Designing a minibinder for holo-[acyl-carrier-protein] synthase

The target is bacterial holo-[acyl-carrier-protein] synthase, the enzyme that attaches the phosphopantetheine arm to acyl carrier protein. Its site is mostly helical and mixes arginines with aromatic and aliphatic side chains.

Target sequence: MITGIGVDIIQLRRIKNAIERWQERFISRVYTQGEINYCRRQKMEFIHFAARFAAKEATMKALGRRVGWENIEIINDERGKPSIKLSDGVRGVAMEQQAEKIFLSLSHDGAYAIAQVVTTK

Starting binder, 94 residues: GDFDGSYDELSEIAGDGASSPVDEIYDFVREHMSPEEGEAFFQELIEFFEDSSDGNPSQDLLVILFFLEDFVEENPDASPEDINDALREILSRI

The two are predicted to dock like this:
Amino acid sequence: MITGIGVDIIQLRRIKNAIERWQERFISRVYTQGEINYCRRQKMEFIHFAARFAAKEATMKALGRRVGWENIEIINDERGKPSIKLSDGVRGVAMEQQAEKIFLSLSHDGAYAIAQVVTTK
Amino acid sequence: GDFDGSYDELSEIAGDGASSPVDEIYDFVREHMSPEEGEAFFQELIEFFEDSSDGNPSQDLLVILFFLEDFVEENPDASPEDINDALREILSRI
């Protein structure tokens, strides 16, 4: 049973400009070290940063709760499929919202990245 | 009221170094608001950070500015009151 849904869209240039302008002060506020390492290994790193920002926003919308960007980590399996990992401290909030499973889909097209998150029991 | 006084107070709270997000917020306010409206804007920020327990004002200011710049780009006719409403919404989310 679906218990939440969230969608977020962001312009890549907004994330690119923020990172270029504010560098590690912006990056460390939003992204985990694992995410930073992953994104910086990609040829088009700003697409990956933007997609993760959208995914974090979409996750919080699906949960109906603000839990902090660093507590929502996007991880990739060996084939590159993205998924959501919540920190241990946020797992209790997810259970309160009946979000036992969290599903993520990412897409991008030129200037935009979009993320959709669905939560289920 | 005293717009420069509120700037000084916020700068003290943020503990800024060589690259100051407070200076960028100041420029944003000066571009979009009168002195009286800017004073209200800065008071909202000061009160937010005085209540905050996580102690990360400098990084929070960058995220606040990120969302505010996004707002005015998408709403070019936004009034100073609209911008202050956007600030309140942004603060409720961080």

Every structure and binding outcome here is predicted by computation, not measured. Each mutant is compared with the baseline, the best design so far.

Q: The claim is that changing valine 63 to isoleucine and glutamate 69 to aspartate improves predicted binding. Agree or disagree?

A: Disagree; it is predicted to bind worse. In the baseline, both sit on the binder's fourth helix, its main contact surface. Val63 rests against the target's Phe26, Arg29 and Trp69, and Glu69 forms a salt bridge with target Arg21. The mutant cannot be placed reliably, so its contacts are unknown.

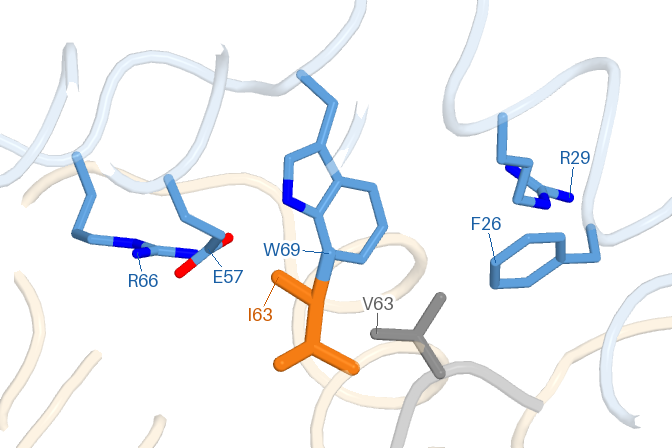
Valine 63 to isoleucine near target Phe26, Arg29 and Trp69, with the old side chain gray, the new one orange and target residues blue. Each close-up shows one of several predicted models, with close polar atoms joined by dashes; the discussion ignores those that don't recur across predictions.

Q: If leucine 65 to alanine and phenylalanine 66 to methionine were the only differences, would binding stay the same?

A: No, predicted binding falls sharply. Leu65 touches target Trp22, while Phe66 fills a pocket lined by the target's Ile10, Arg14, Ile15, Ala18, Trp22, Phe26 and Phe53. No dependable pose emerges, though lost hydrophobic contact is a plausible cause.

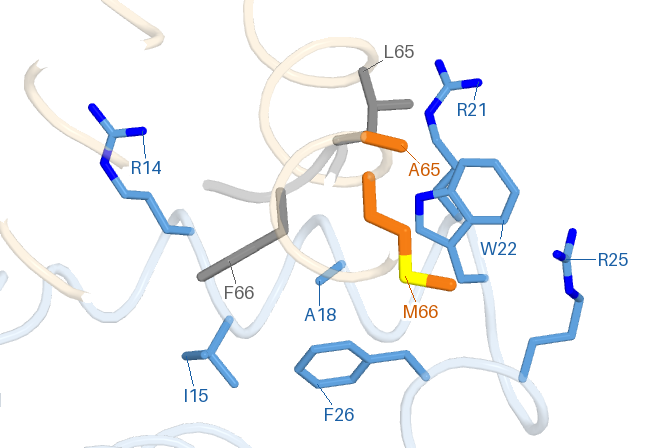
Leucine 65 to alanine and phenylalanine 66 to methionine, near target Trp22 and Phe26.

Q: Suppose we change phenylalanine 66 to tyrosine and glutamate 73 to methionine. What happens?

A: Binding is expected to weaken. Tyrosine adds a hydroxyl to a ring in greasy surroundings, and methionine cannot keep Glu73's salt bridges with target Arg13 and Arg14. The pose is too uncertain to show which matters.

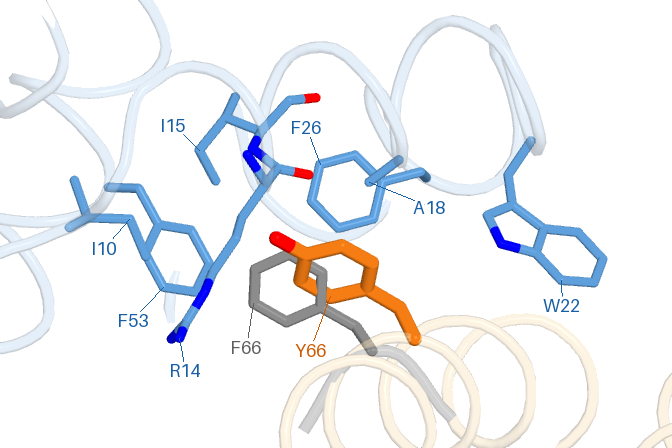
Phenylalanine 66 to tyrosine among target Ile10, Phe26 and Phe53.

Q: Glutamine 59 to phenylalanine with leucine 62 to alanine makes a better predicted binder. Agree or disagree?

A: Disagree; the prediction is worse. Gln59 hydrogen-bonds to the target's Ser28 and Arg25 backbone, which phenylalanine's side chain cannot do. Alanine shortens Leu62, which lies against target Trp22 and Arg25. The new contacts remain unresolved.

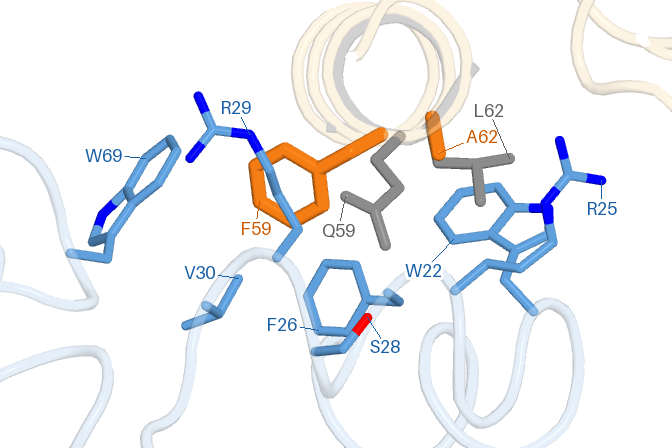
Glutamine 59 to phenylalanine and leucine 62 to alanine, overlaid on the earlier design's pose near target Trp22, Arg25 and Ser28.

Q: With only phenylalanine 66 to valine and glutamate 73 to leucine, is binding unchanged?

A: No, computed binding decreases. Valine probably underfills the phenylalanine's pocket, and leucine removes a charge, but there is no trustworthy pose to confirm either explanation.

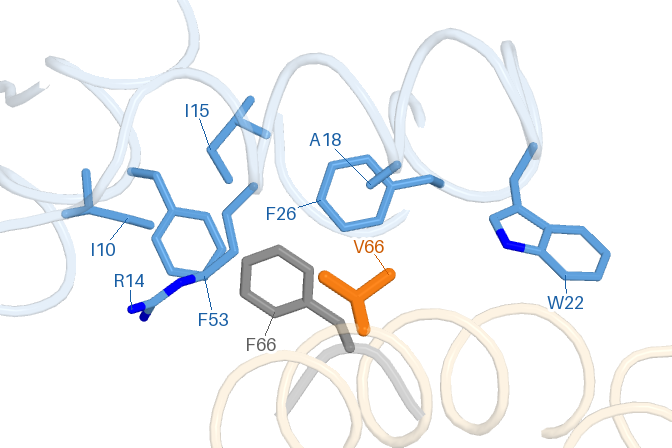
Phenylalanine 66 to valine among target Ile15, Phe26 and Phe53.

Q: Suppose we introduce aspartate 70 to glycine and glutamate 73 to aspartate. How does binding respond?

A: It is predicted to improve greatly, and this mutant becomes the baseline. Gly70 only grazes target Arg14, losing the aspartate's salt bridge, and Asp73 holds no lasting contact. Meanwhile, the backbone of binder Phe66 gains a hydrogen bond to Arg14. Perhaps smaller side chains let that arginine settle closer, but the contacts hardly explain so large a gain.

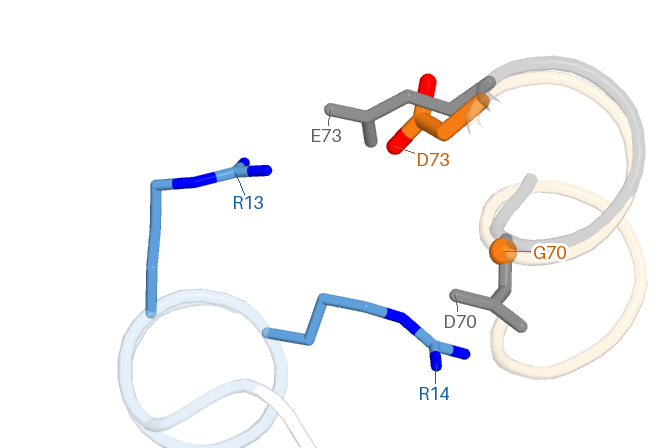
Aspartate 70 to glycine and glutamate 73 to aspartate, beside target Arg13 and Arg14.

Q: Glutamate 24 to leucine with phenylalanine 66 to tyrosine beats the new baseline in prediction. Agree or disagree?

A: Disagree; predicted binding is far worse. On the binder's second helix, Glu24 forms a salt bridge with target Arg21 and a hydrogen bond with Trp22, and leucine loses both. Tyr66 adds a hydrogen bond to target Arg14 but loses contact with Ile10. Either mutation could be responsible.

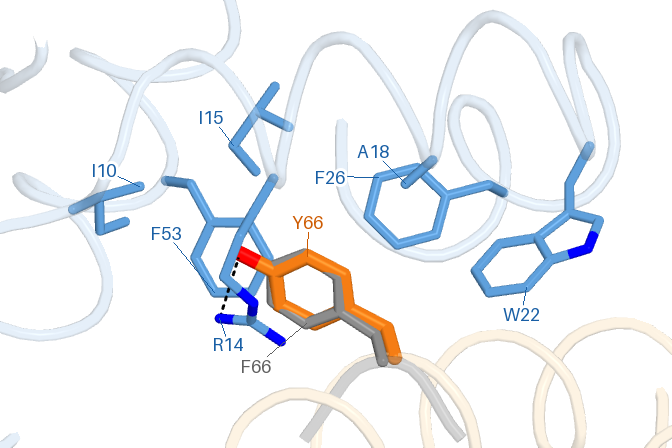
Phenylalanine 66 to tyrosine among target Ile10, Arg14 and Phe53.

Q: If only aspartate 60 to leucine and leucine 65 to isoleucine are introduced, does binding hold steady?

A: No, it is predicted to decline. Ile65 keeps the contact with target Trp22, while Leu60 trades a salt bridge with target Arg29 for nonpolar contact with Arg29 and Trp69. Binder Asp54 now pairs with that arginine, apparently without making up the loss.

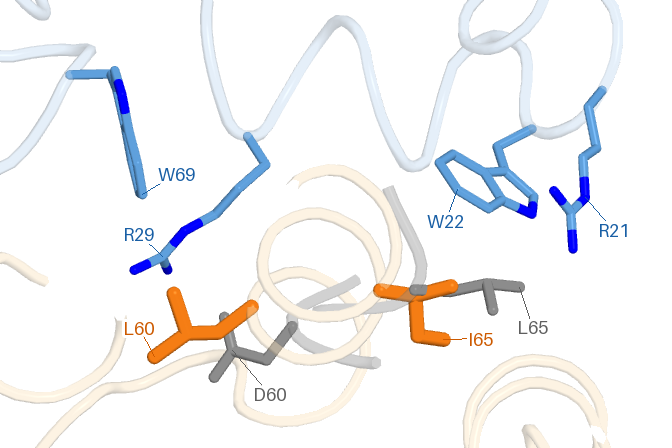
Aspartate 60 to leucine and leucine 65 to isoleucine, near target Trp22, Arg29 and Trp69.

Q: What follows from phenylalanine 66 to leucine and glutamate 69 to aspartate?

A: Modelled binding weakens. Leu66 still reaches the target's Arg14, Phe26 and Phe53, but leaves the rest of the pocket untouched. Asp69 loses the salt bridge with target Arg21. Both side chains may simply be too short.

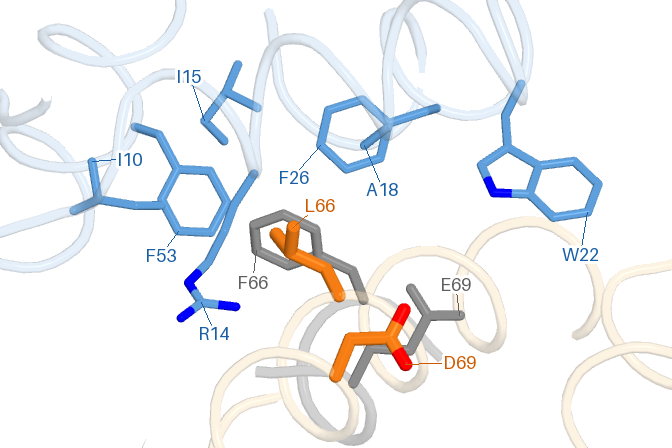
Phenylalanine 66 to leucine and glutamate 69 to aspartate, with target Arg14, Phe26 and Phe53.

Q: Serine 19 to histidine with aspartate 60 to glutamine strengthens predicted binding. Agree or disagree?

A: Disagree; the prediction is much weaker. In a binder loop, His19 gains a backbone hydrogen bond to target Arg25, which serine only brushed. Neutral Gln60, however, gives up the salt bridge with target Arg29, again suggesting that charge helps here.

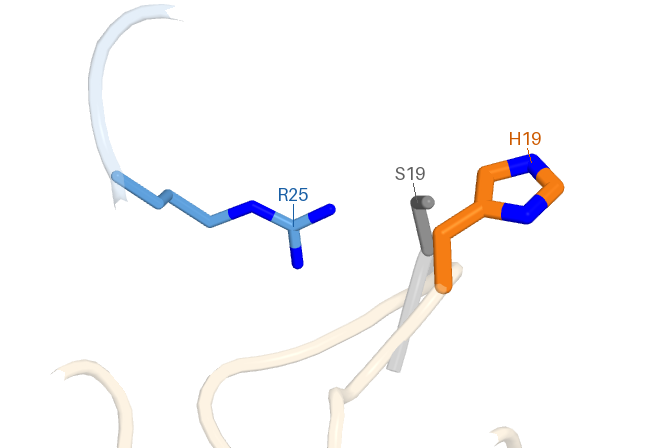
Serine 19 to histidine beside target Arg25.

Q: Would valine 63 to tryptophan and isoleucine 94 to leucine leave binding the same?

A: No, computed binding drops steeply. Trp63 keeps valine's contacts and also reaches target Val30 and Phe53, while the binder's terminal Leu94 loses target Trp69. The large ring may crowd the interface, so touching more residues need not mean fitting better.

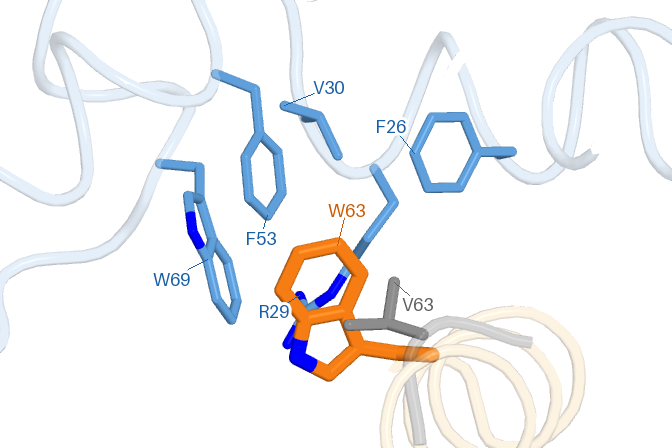
Valine 63 to tryptophan among target Phe26, Val30, Phe53 and Trp69.

Q: Suppose we make serine 58 to aspartate and glutamate 69 to valine. What happens to binding?

A: It is expected to weaken. Position 58 only skims target Arg25 before and after, while Val69 makes no consistent contact. Losing the glutamate's salt bridge with target Arg21 is the likelier cause.

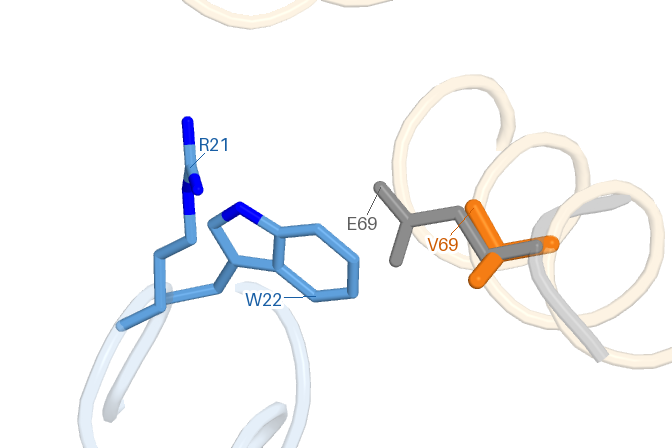
Glutamate 69 to valine near target Arg21 and Trp22.

Q: Proline 21 to asparagine with glutamate 24 to proline gives a better predicted binder. Agree or disagree?

A: Disagree; it is predicted to bind less well. Asn21 turns a glancing contact with target Arg25 into a hydrogen bond, but Pro24 loses the polar links to target Arg21 and Trp22. Proline may also disturb the second helix.

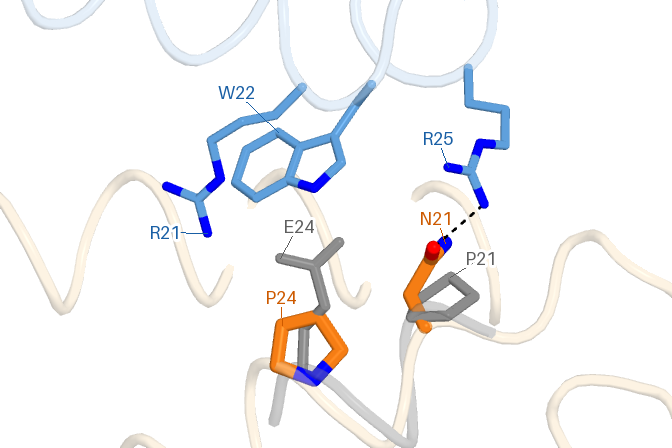
Proline 21 to asparagine and glutamate 24 to proline, near target Arg21, Trp22 and Arg25.

Q: If the only mutations are proline 21 to glutamine and phenylalanine 66 to tyrosine, does binding stay level?

A: No, predicted binding is far lower, and the pose is unreliable. Pro21 makes little contact in the baseline, so suspicion falls on Tyr66 in the hydrophobic pocket, although tyrosine has not been tested alone.

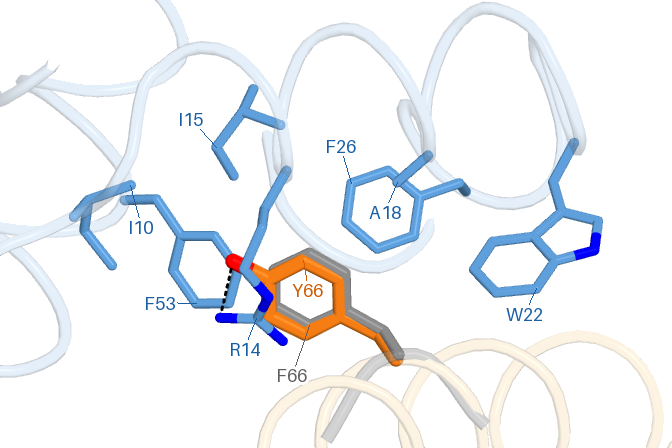
Phenylalanine 66 to tyrosine among target Ile15, Trp22 and Phe26.

Q: Suppose we introduce glutamate 24 to arginine and aspartate 60 to glutamate. What is the effect?

A: Binding weakens in the model. Glu60 preserves the salt bridge with target Arg29. Arg24 still touches target Trp22 but puts a positive charge beside target Arg21, probably turning attraction into repulsion.

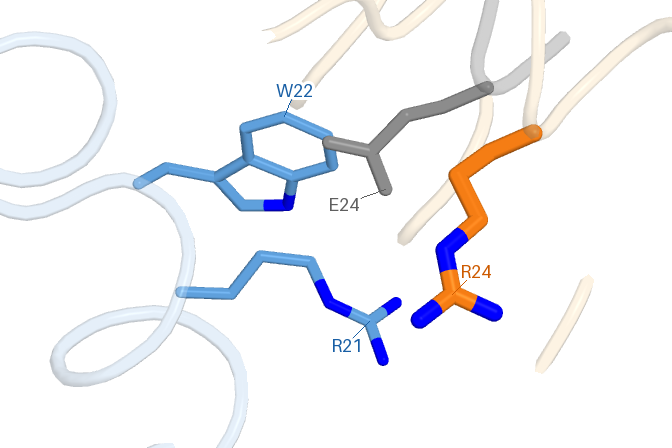
Glutamate 24 to arginine near target Arg21 and Trp22.

Q: Glutamine 59 to lysine with leucine 62 to valine improves predicted binding. Agree or disagree?

A: Agree, it is predicted to bind better, and both mutations join the baseline. Like glutamine, Lys59 lies along the target's Arg25 and Arg29 and hydrogen-bonds to Ser28. Val62 keeps target Trp22 and exchanges Arg25 for Phe26. This may be a snugger fit, but other contacts are lost, including binder Leu65 with Trp22, and neither mutation can claim sole credit.

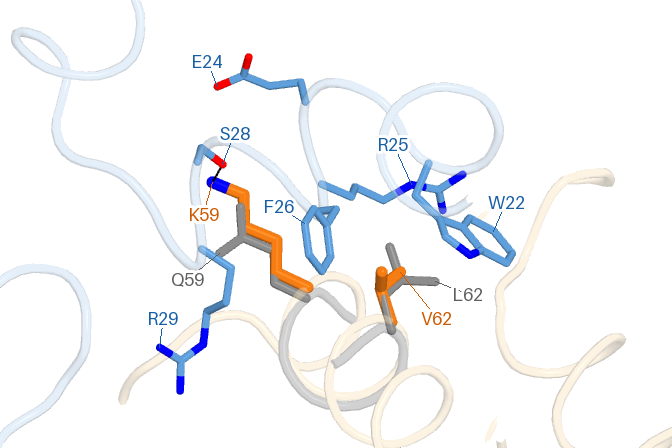
Glutamine 59 to lysine and leucine 62 to valine, near target Trp22, Phe26 and Ser28.

Q: With glutamate 24 to aspartate and glycine 70 to glutamine as the only differences, is binding the same?

A: No, predicted binding rises, and both mutations are kept. Asp24 retains the salt bridge with target Arg21 and restores a hydrogen bond to Trp22 that the preceding baseline had lost. Gln70 leans against target Arg14, which glycine scarcely reached, although binder Phe66 loses its backbone hydrogen bond there. Either the polar fit or the added contact could explain the gain.

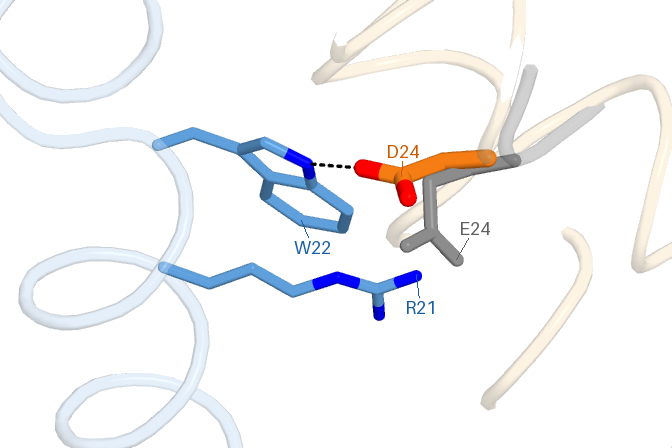
Glutamate 24 to aspartate beside target Arg21 and Trp22.

This last mutant is the best overall, with a confidently modelled interface and far better predicted binding than the start. It carries Asp24, Lys59, Val62, Gln70 and Asp73, the last now forming a salt bridge with target Arg14.

Final sequence: GDFDGSYDELSEIAGDGASSPVDDIYDFVREHMSPEEGEAFFQELIEFFEDSSDGNPSKDLVVILFFLEQFVDENPDASPEDINDALREILSRI

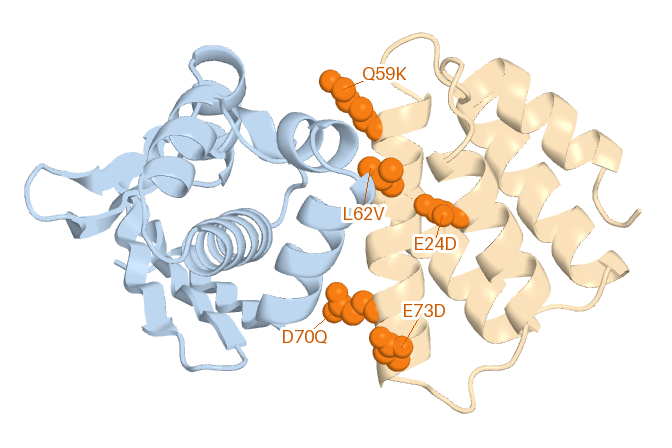
The final complex, with the target pale blue, the binder pale orange and side chains that differ from the start as orange spheres.

What does this target want? Since the mutations come in pairs, the lessons are inferences. The predictions favor a hydrophobic center on the binder's fourth helix: phenylalanine at 66, compact valines at 62 and 63, and Leu65 and Phe67 against the target's aromatic rings. Around it they favor acids facing arginines, with Asp24 and Glu69 at target Arg21, Asp60 at Arg29 and Asp73 at Arg14. Position 59 suits a long side chain able to hydrogen-bond, and position 70 does well uncharged. The predictions discourage replacing Phe66, enlarging Val63, shortening Glu69, or removing the negative charge at binder positions 24, 60 or 69.